Student: The target is an Immunity protein 35 domain-containing protein from Actinomycetes, possibly just one domain of it: MLTAEDVLALDRRACEVGRRIGWDLQFVVAGNPEFVGLVAVAGPDQIIVLGPSRIADLAVHEIDLALDALQRGDRRIVLDEDGDPQLI

The starting design is a 90-residue minibinder: SKKEKTIKLLEKRFDKKLEKLLKKEGATSKQAARLYKSSLESSFAEIHSVVAPKYGFSFEEQKKVFKTLVKIYLNKYADAVLEIERRQNQ

Predicted starting complex, target first:
């Protein structure tokens, strides 16, 4: 289960990864903290919208894998039918 | 400001789309999530392609406007999901 502190830590990591690869990654938490979203602005023409998700449905290791793949320059992140990011 | 005008306009469009979705019997959380995503994508495209050239927004300003909209749309999405679930539990 993700806590509010877990979300803040992922946001800090996402910001750090984004600075290294030139993307602007950020977690966004709704006014109801049960819901979160992640967006990436990869350039002037390119965004990736991840989520929206409930915190209870997030898999932290999957988010970490996606961030690691983005940091390595793997650009084949696809969204599944629920709109969640999947590495190919 | 021009940024606030842009945000209010795009927020109003999302409100209308979300309200239209919620009027349907059988609206689902998946439909709301897809609307959230498609609306953010179209909003960013409009900010970059139309609004920014018109008002002279830098890319950093475009990103700030977009991030504000993400929070607004996420909050409205969350409310919509809770409403959808309330209906299903009746």
């Amino acid at each position: 289960m993700l806590t509010a502190e877990d979300v803040l830590a992922l946001d800090r990591r996402a910001c750090e990864v984004g600075r290294r690869i030139g993307w602007d990654l950020q977690f966004v938490v709704a006014g109801n903290p049960e819901f979160v979203g992640l967006v990436a602005v990869a350039g002037p023409d390119q965004i990736i919208v991840l989520g929206p998700s409930r915190i209870a449905d997030l898999a932290v290791h999957e988010i970490d894998l996606a961030l690691d793949a983005l940091q390595r320059g793997d650009r084949r992140i696809v969204l599944d039918e629920d709109g969640d990011p999947q590495l190919i | 400001s021009k940024k606030e005008k842009t945000i209010k306009l795009l927020e109003k469009r999302f409100d209308k789309k979300l309200e239209k979705l919620l009027k349907k019997e059988g609206a689902t959380s998946k439909q709301a999530a897809r609307l959230y995503k498609s609306s953010l994508e179209s909003s960013f495209a409009e900010i970059h392609s139309v609004v920014a050239p018109k008002y002279g927004f830098s890319f950093e300003e475009q990103k700030k406007v977009f991030k504000t909209l993400v929070k607004i749309y996420l909050n409205k999405y969350a409310d919509a999901v809770l409403e959808i679930e309330r209906r299903q539990n009746q």

What is the site like?

Tutor: It consists mostly of strands, where the target offers nonpolar V28, F35, V39, V41, I47 and V49 alongside acidic D24, D80 and D84. Its loops add P44, D45, P52 and R54. The starting binder has no reliable modelled position on the target. All structures and effects here are computed, and none has been confirmed by experiment.

Student: What do F66N, Y77L and E85R do in round one?

Tutor: Predicted affinity decreases. All three lie in the binder's third helix, but neither version docks convincingly, so contacts cannot explain the result. The start remains the working design.

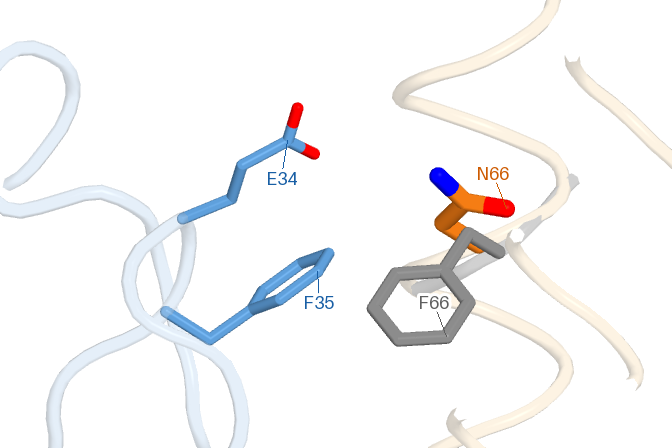
F66N near target E34 and F35, with the old binder laid onto the new pose, the old side chain gray, the new one orange and target residues blue. Throughout, dashed lines are the polar contacts of just the one model drawn; the text goes by what most predictions agree on, which may be fewer bonds.

Student: And F59I with Y77H?

Tutor: That is a poorer predicted binder. Two aromatic residues in helix three become smaller, and the placement stays too uncertain to say why that matters.

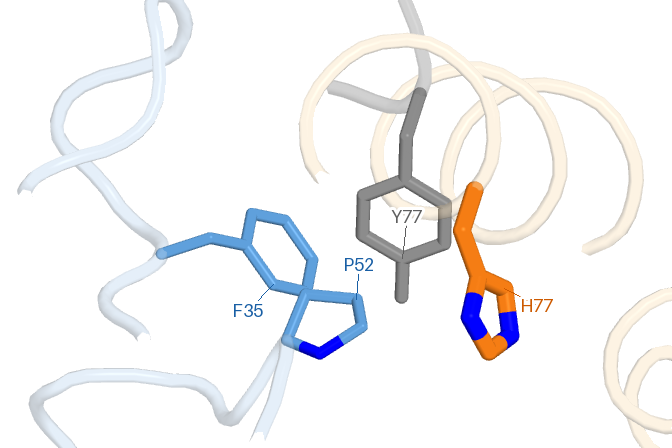
Y77H with target F35 and P52.

Student: Round three has K67E, K71S and A78I.

Tutor: Predicted affinity is lower. Helix three loses two positive charges and gains a negative one, but again there is no dependable interface to interpret.

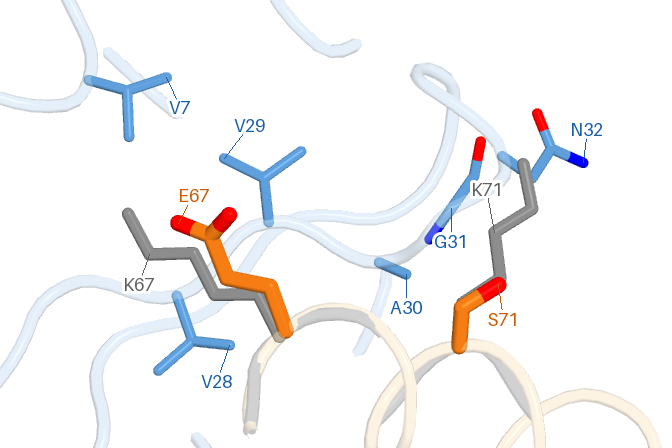
K71S and K67E near target V7 and V28 to N32, with the old binder laid onto the new pose.

Student: What about A27P, E41R and Y77F?

Tutor: Predicted affinity increases, and this becomes the working design. The binder now has a definite placement. Its F77 rests against target F35 and P52, a nonpolar patch that may suit a ring without tyrosine's hydroxyl. Binder R41, in helix two, grazes target I47 and V49, while the loop residue P27 makes no consistent contact. The three changes share the credit.

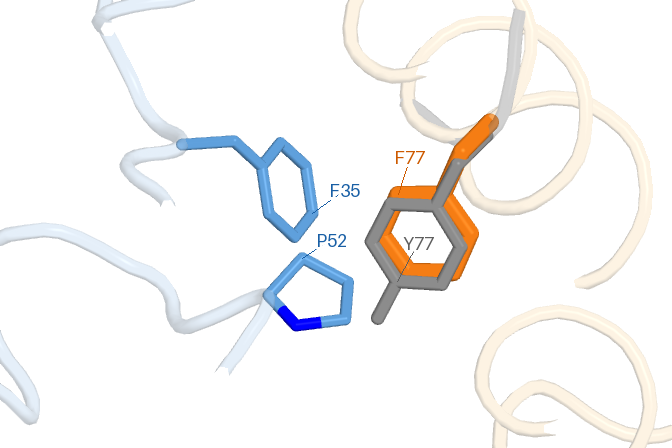
Y77F with target F35 and P52.

Student: Next are K37N and F44H, both in helix two.

Tutor: They are expected to reduce affinity sharply, and the docking becomes uncertain again. Binder K37 only brushes target V49 and G51, but F44 lies against target V41, P44 and I47. A smaller, polar histidine plausibly covers that surface less well.

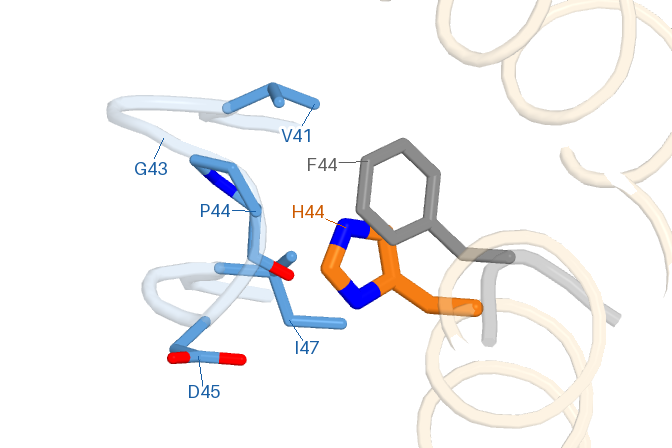
F44H with target V41, G43, P44, D45 and I47.

Student: How do Y36I and V70M fare?

Tutor: The result is a much poorer predicted binder, with no settled placement. In the working design, Y36 in helix two meets target P52, and V70 in helix three meets target V28 and V39. Isoleucine may miss the proline, or methionine may crowd the valines.

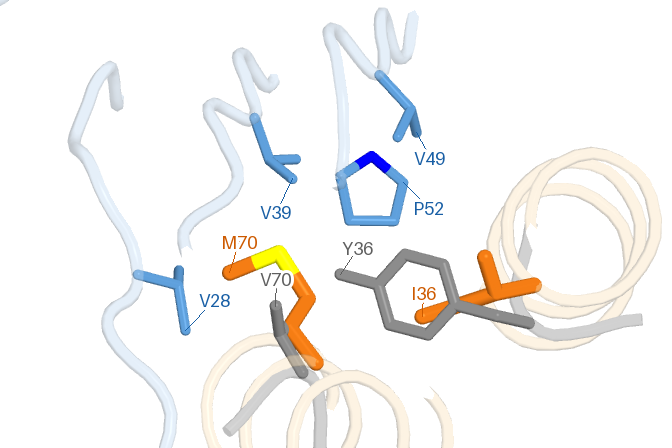
V70M and Y36I with target V28, V39, V49 and P52.

Student: Round seven combines A33G, F66M, V70A and L82F.

Tutor: Predicted affinity falls, and the docking is unreliable. Three changes trim side chains that touch the target: A33 at target P52, F66 at target V39, V41 and I47, and V70 at target V28 and V39. Binder L82 is peripheral. Lost nonpolar contact is a likely cause, and glycine can also loosen a helix.

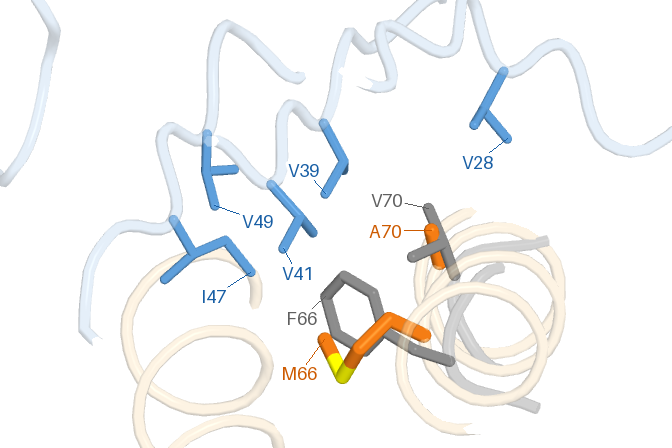
F66M and V70A with target V28, V39, V41, I47 and V49.

Student: What happens with R41K and L74F?

Tutor: They are expected to enhance affinity, and both are kept. In helix three, F74 retains leucine's contacts with target V28, V29, A30, F35 and V36, and adds G37 and P52, suggesting room for a broad ring. Binder K41 sits more firmly on target I47 than arginine does. Nearby, binder K67 gains a backbone hydrogen bond with target Q26, V70 shifts from target V28 to Q26, and K71 leaves target V28. Neither change is tested alone.

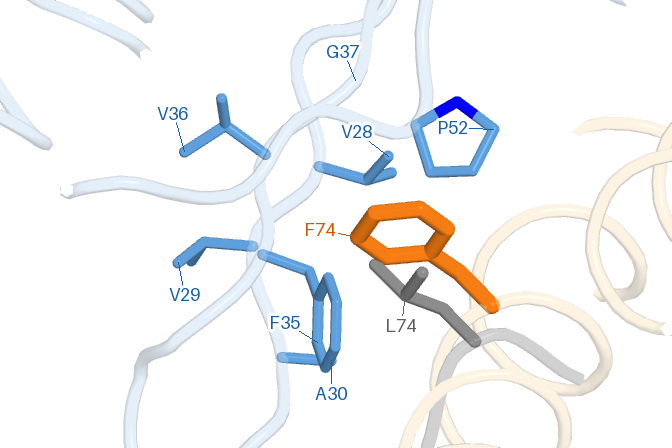
L74F with target V28, V29, A30, F35, V36, G37 and P52.

Student: And H48R with K67R?

Tutor: This is a better predicted binder, so the working design takes both. In helix two, R48 keeps histidine's contact with target P44 and adds a salt bridge to D45. Binder R67 preserves lysine's salt bridge to target D24 and backbone hydrogen bond with Q26, and also lies against D24. Long, positive side chains seem suited to these acidic spots, although binder K63 loses its own bridge to target D24.

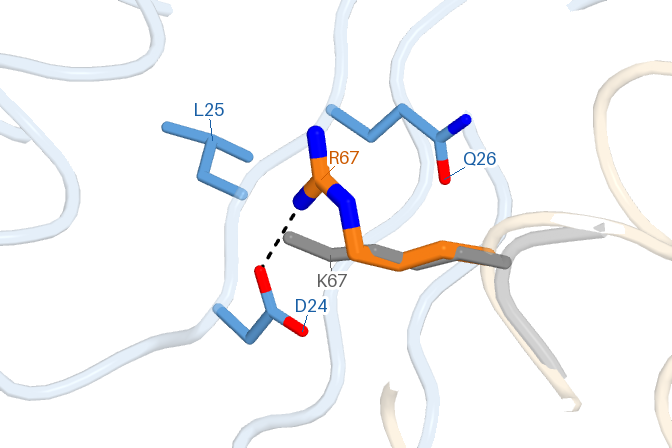
K67R with target D24, L25 and Q26.

Student: Round ten brings L40K and F77L.

Tutor: Predicted affinity drops steeply, and the placement becomes doubtful. Binder L40, in helix two, normally touches target V39, where a charge could be costly to bury. Leucine at 77 also removes the ring facing target F35 and P52. Either could be responsible.

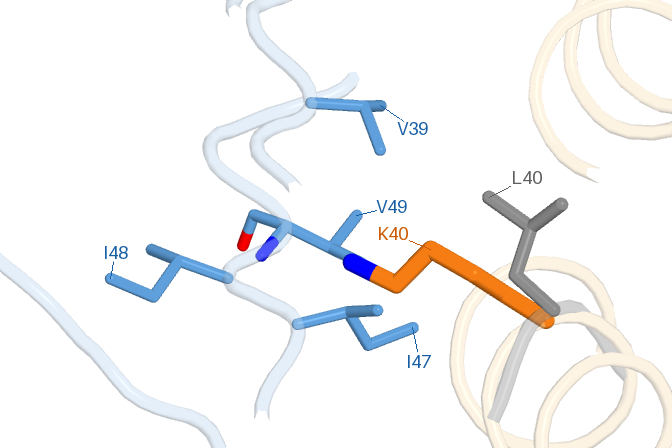
L40K with target V39, I47, I48 and V49, the variant laid onto the earlier design's pose.

Student: What about F44K, F77Y and A78G?

Tutor: Predicted affinity is far lower. Binder K44 keeps target V41 but loses P44 and I47, and Y77 keeps target P52 but loses F35. Position 78 has only faint contact either way. Binder A33 and Y36 also leave target P52, and new contacts from binder L40 and L82 evidently fail to compensate. As with histidine, a polar replacement at 44 seems a poor match.

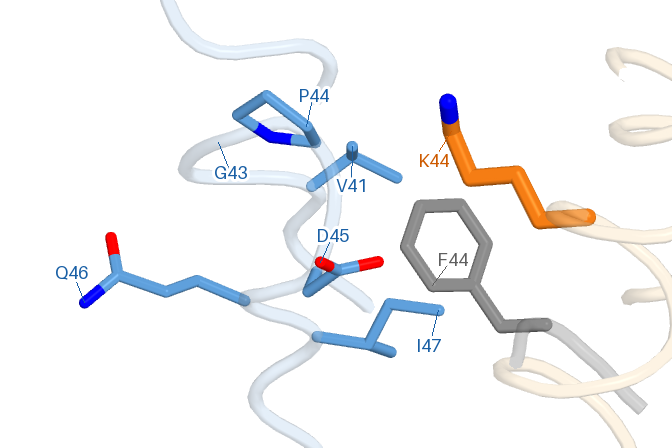
F44K with target V41 and G43 to I47.

Student: Round twelve has S29D, R48F, F66M and N75L.

Tutor: Together they should greatly reduce predicted affinity. Binder F48 still touches target P44 but cannot form the salt bridge to D45. Binder M66 reaches target P44 while giving up V39, V41 and I47, perhaps the costlier loss. Binder D29 loses serine's faint touch on target R54, and L75 gains firmer contact with target A30.

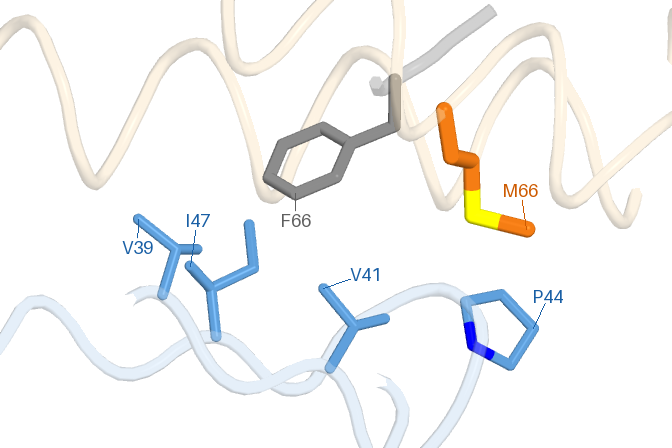
F66M with target V39, V41, P44 and I47.

Student: What do R34Q, K41V and R48M do?

Tutor: They give a far poorer predicted binder that no longer docks reliably. In the working design, R34 skims target D82, K41 pairs with target D84, and R48 pairs with target D45. Stripping three positive charges from helix two probably spoils its match to the acidic surface.

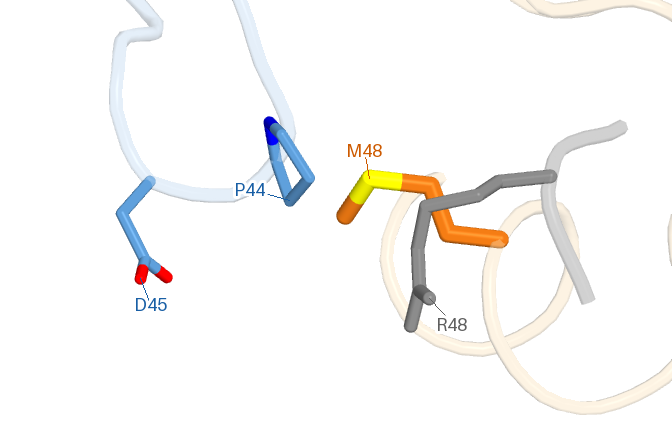
R48M with target P44 and D45.

Student: And F66S with N75L?

Tutor: Predicted affinity decreases greatly. Small, polar S66 makes no lasting contact where phenylalanine covers target V39, V41 and I47, and binder Y36, F44 and R48 each lose a contact too. Binder L75 again meets target A30. I suspect the missing ring, though the accompanying N75L prevents certainty.

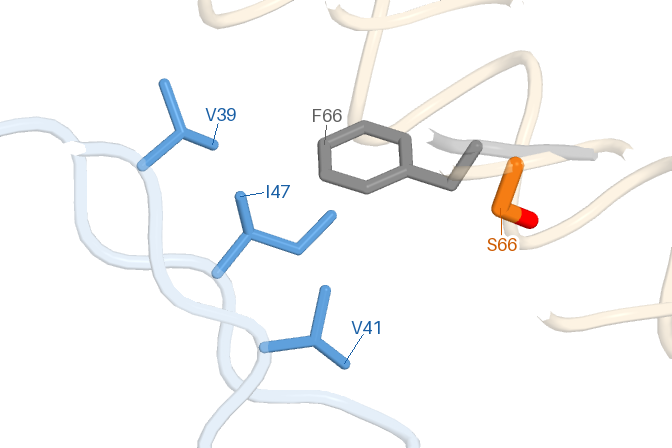
F66S with target V39, V41 and I47.

Student: Round fifteen pairs Y36R with F59M.

Tutor: A large reduction in affinity is expected. Binder Y36 rests on target P52, and F59 on target V41 and P44, whereas neither replacement holds a contact. Flat rings stack well against proline, which may explain why flexible chains serve poorly here.

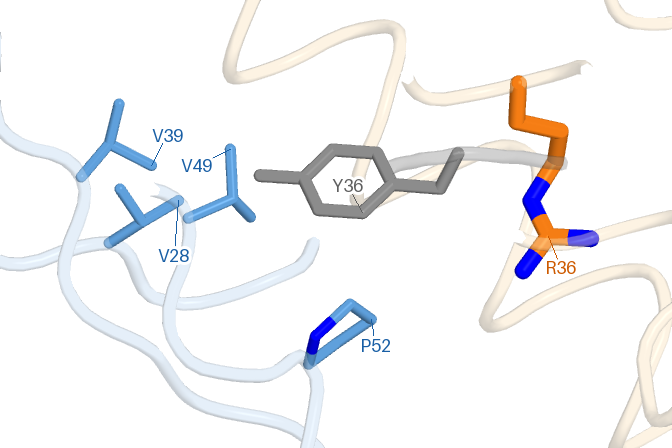
Y36R with target V28, V39, V49 and P52.

Student: What about K37F, F59K, F77Y and A78G?

Tutor: Predicted affinity is much lower, and the placement is uncertain. In the working design, K37 touches target V49 and forms a salt bridge with D84, a bond phenylalanine cannot make. F59K puts a charge where a ring meets target V41 and P44. The other two changes repeat from round eleven, so the blame cannot be divided.

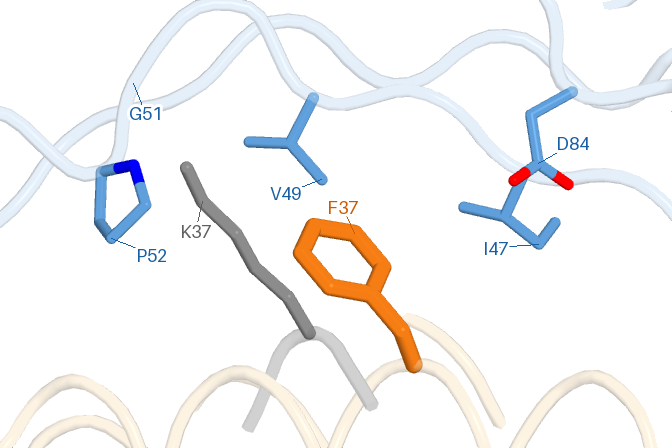
K37F with target I47, V49, G51, P52 and D84.

Student: How do L18I, F44W, K63E and T68V turn out?

Tutor: Predicted affinity is higher, and all four enter the working design. Binder W44 keeps target V41 and I47 and hydrogen-bonds to the backbone of target P44. Tryptophan offers a large nonpolar face plus a ring NH, so it is a plausible contributor, though not isolated. Binder I18 and V68, like the residues they replace, have no consistent target contact. Binder E63 puts a negative charge near target D24, R48 loses its bridge to target D45, and F59 leaves target V41, so contacts only partly explain the gain.

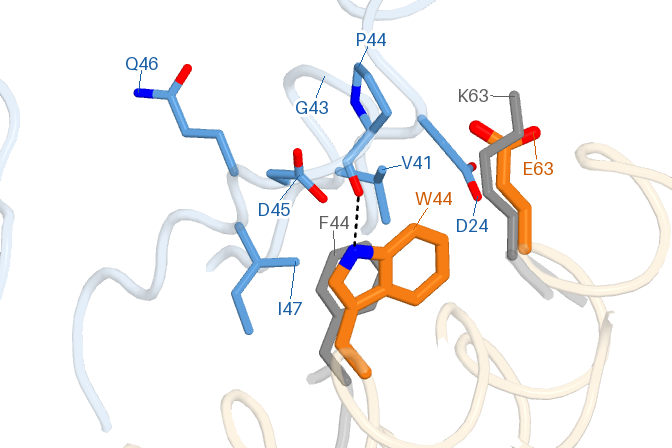
F44W and K63E with target D24, V41 and G43 to I47.

Student: Which design is best overall?

Tutor: That one, a far better predicted binder than the start, with a confidently modelled interface. It carries L18I, A27P, E41K, F44W, H48R, K63E, K67R, T68V, L74F and Y77F.

Its sequence is: SKKEKTIKLLEKRFDKKIEKLLKKEGPTSKQAARLYKSSLKSSWAEIRSVVAPKYGFSFEEQEKVFRVLVKIYFNKFADAVLEIERRQNQ

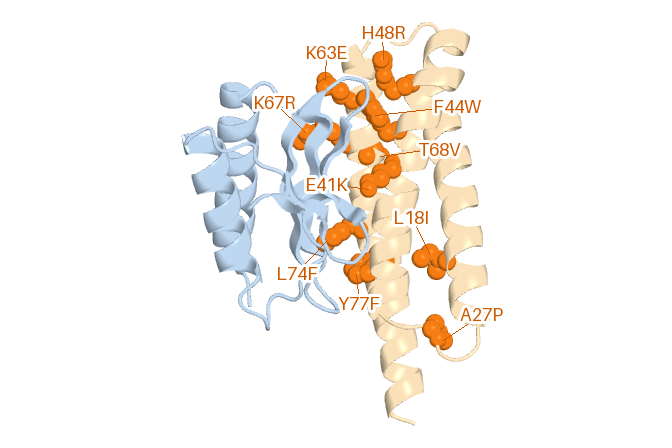
The whole final complex, with the target pale blue, the binder pale orange and side chains that differ from the start as orange spheres.

Student: So what does this target want from a binder?

Tutor: The predictions favor two helices presenting aromatic rings to its nonpolar strands and prolines. Binder W44 and F66 cover target V41 and I47, while F59 meets target P44. Binder F74 and F77 cover the patch around target F35 and P52, helped by Y36. Nonpolar L40 and V70 flank target V39.

Around that core, the predictions favor positive side chains: binder K37 for target D80 and D84, K41 for target D84, and R67 for target D24. Binder R48 ends up hydrogen-bonded to the backbone of target P44, so its earlier salt bridge appears dispensable. In the opposite pairing, binder E85 meets target R54.

They argue against smaller or more flexible replacements for the rings, tyrosine at 77, charges in the nonpolar core and removing helix two's positive residues. Because every round combines changes, these patterns are firmer than the verdict on any single substitution.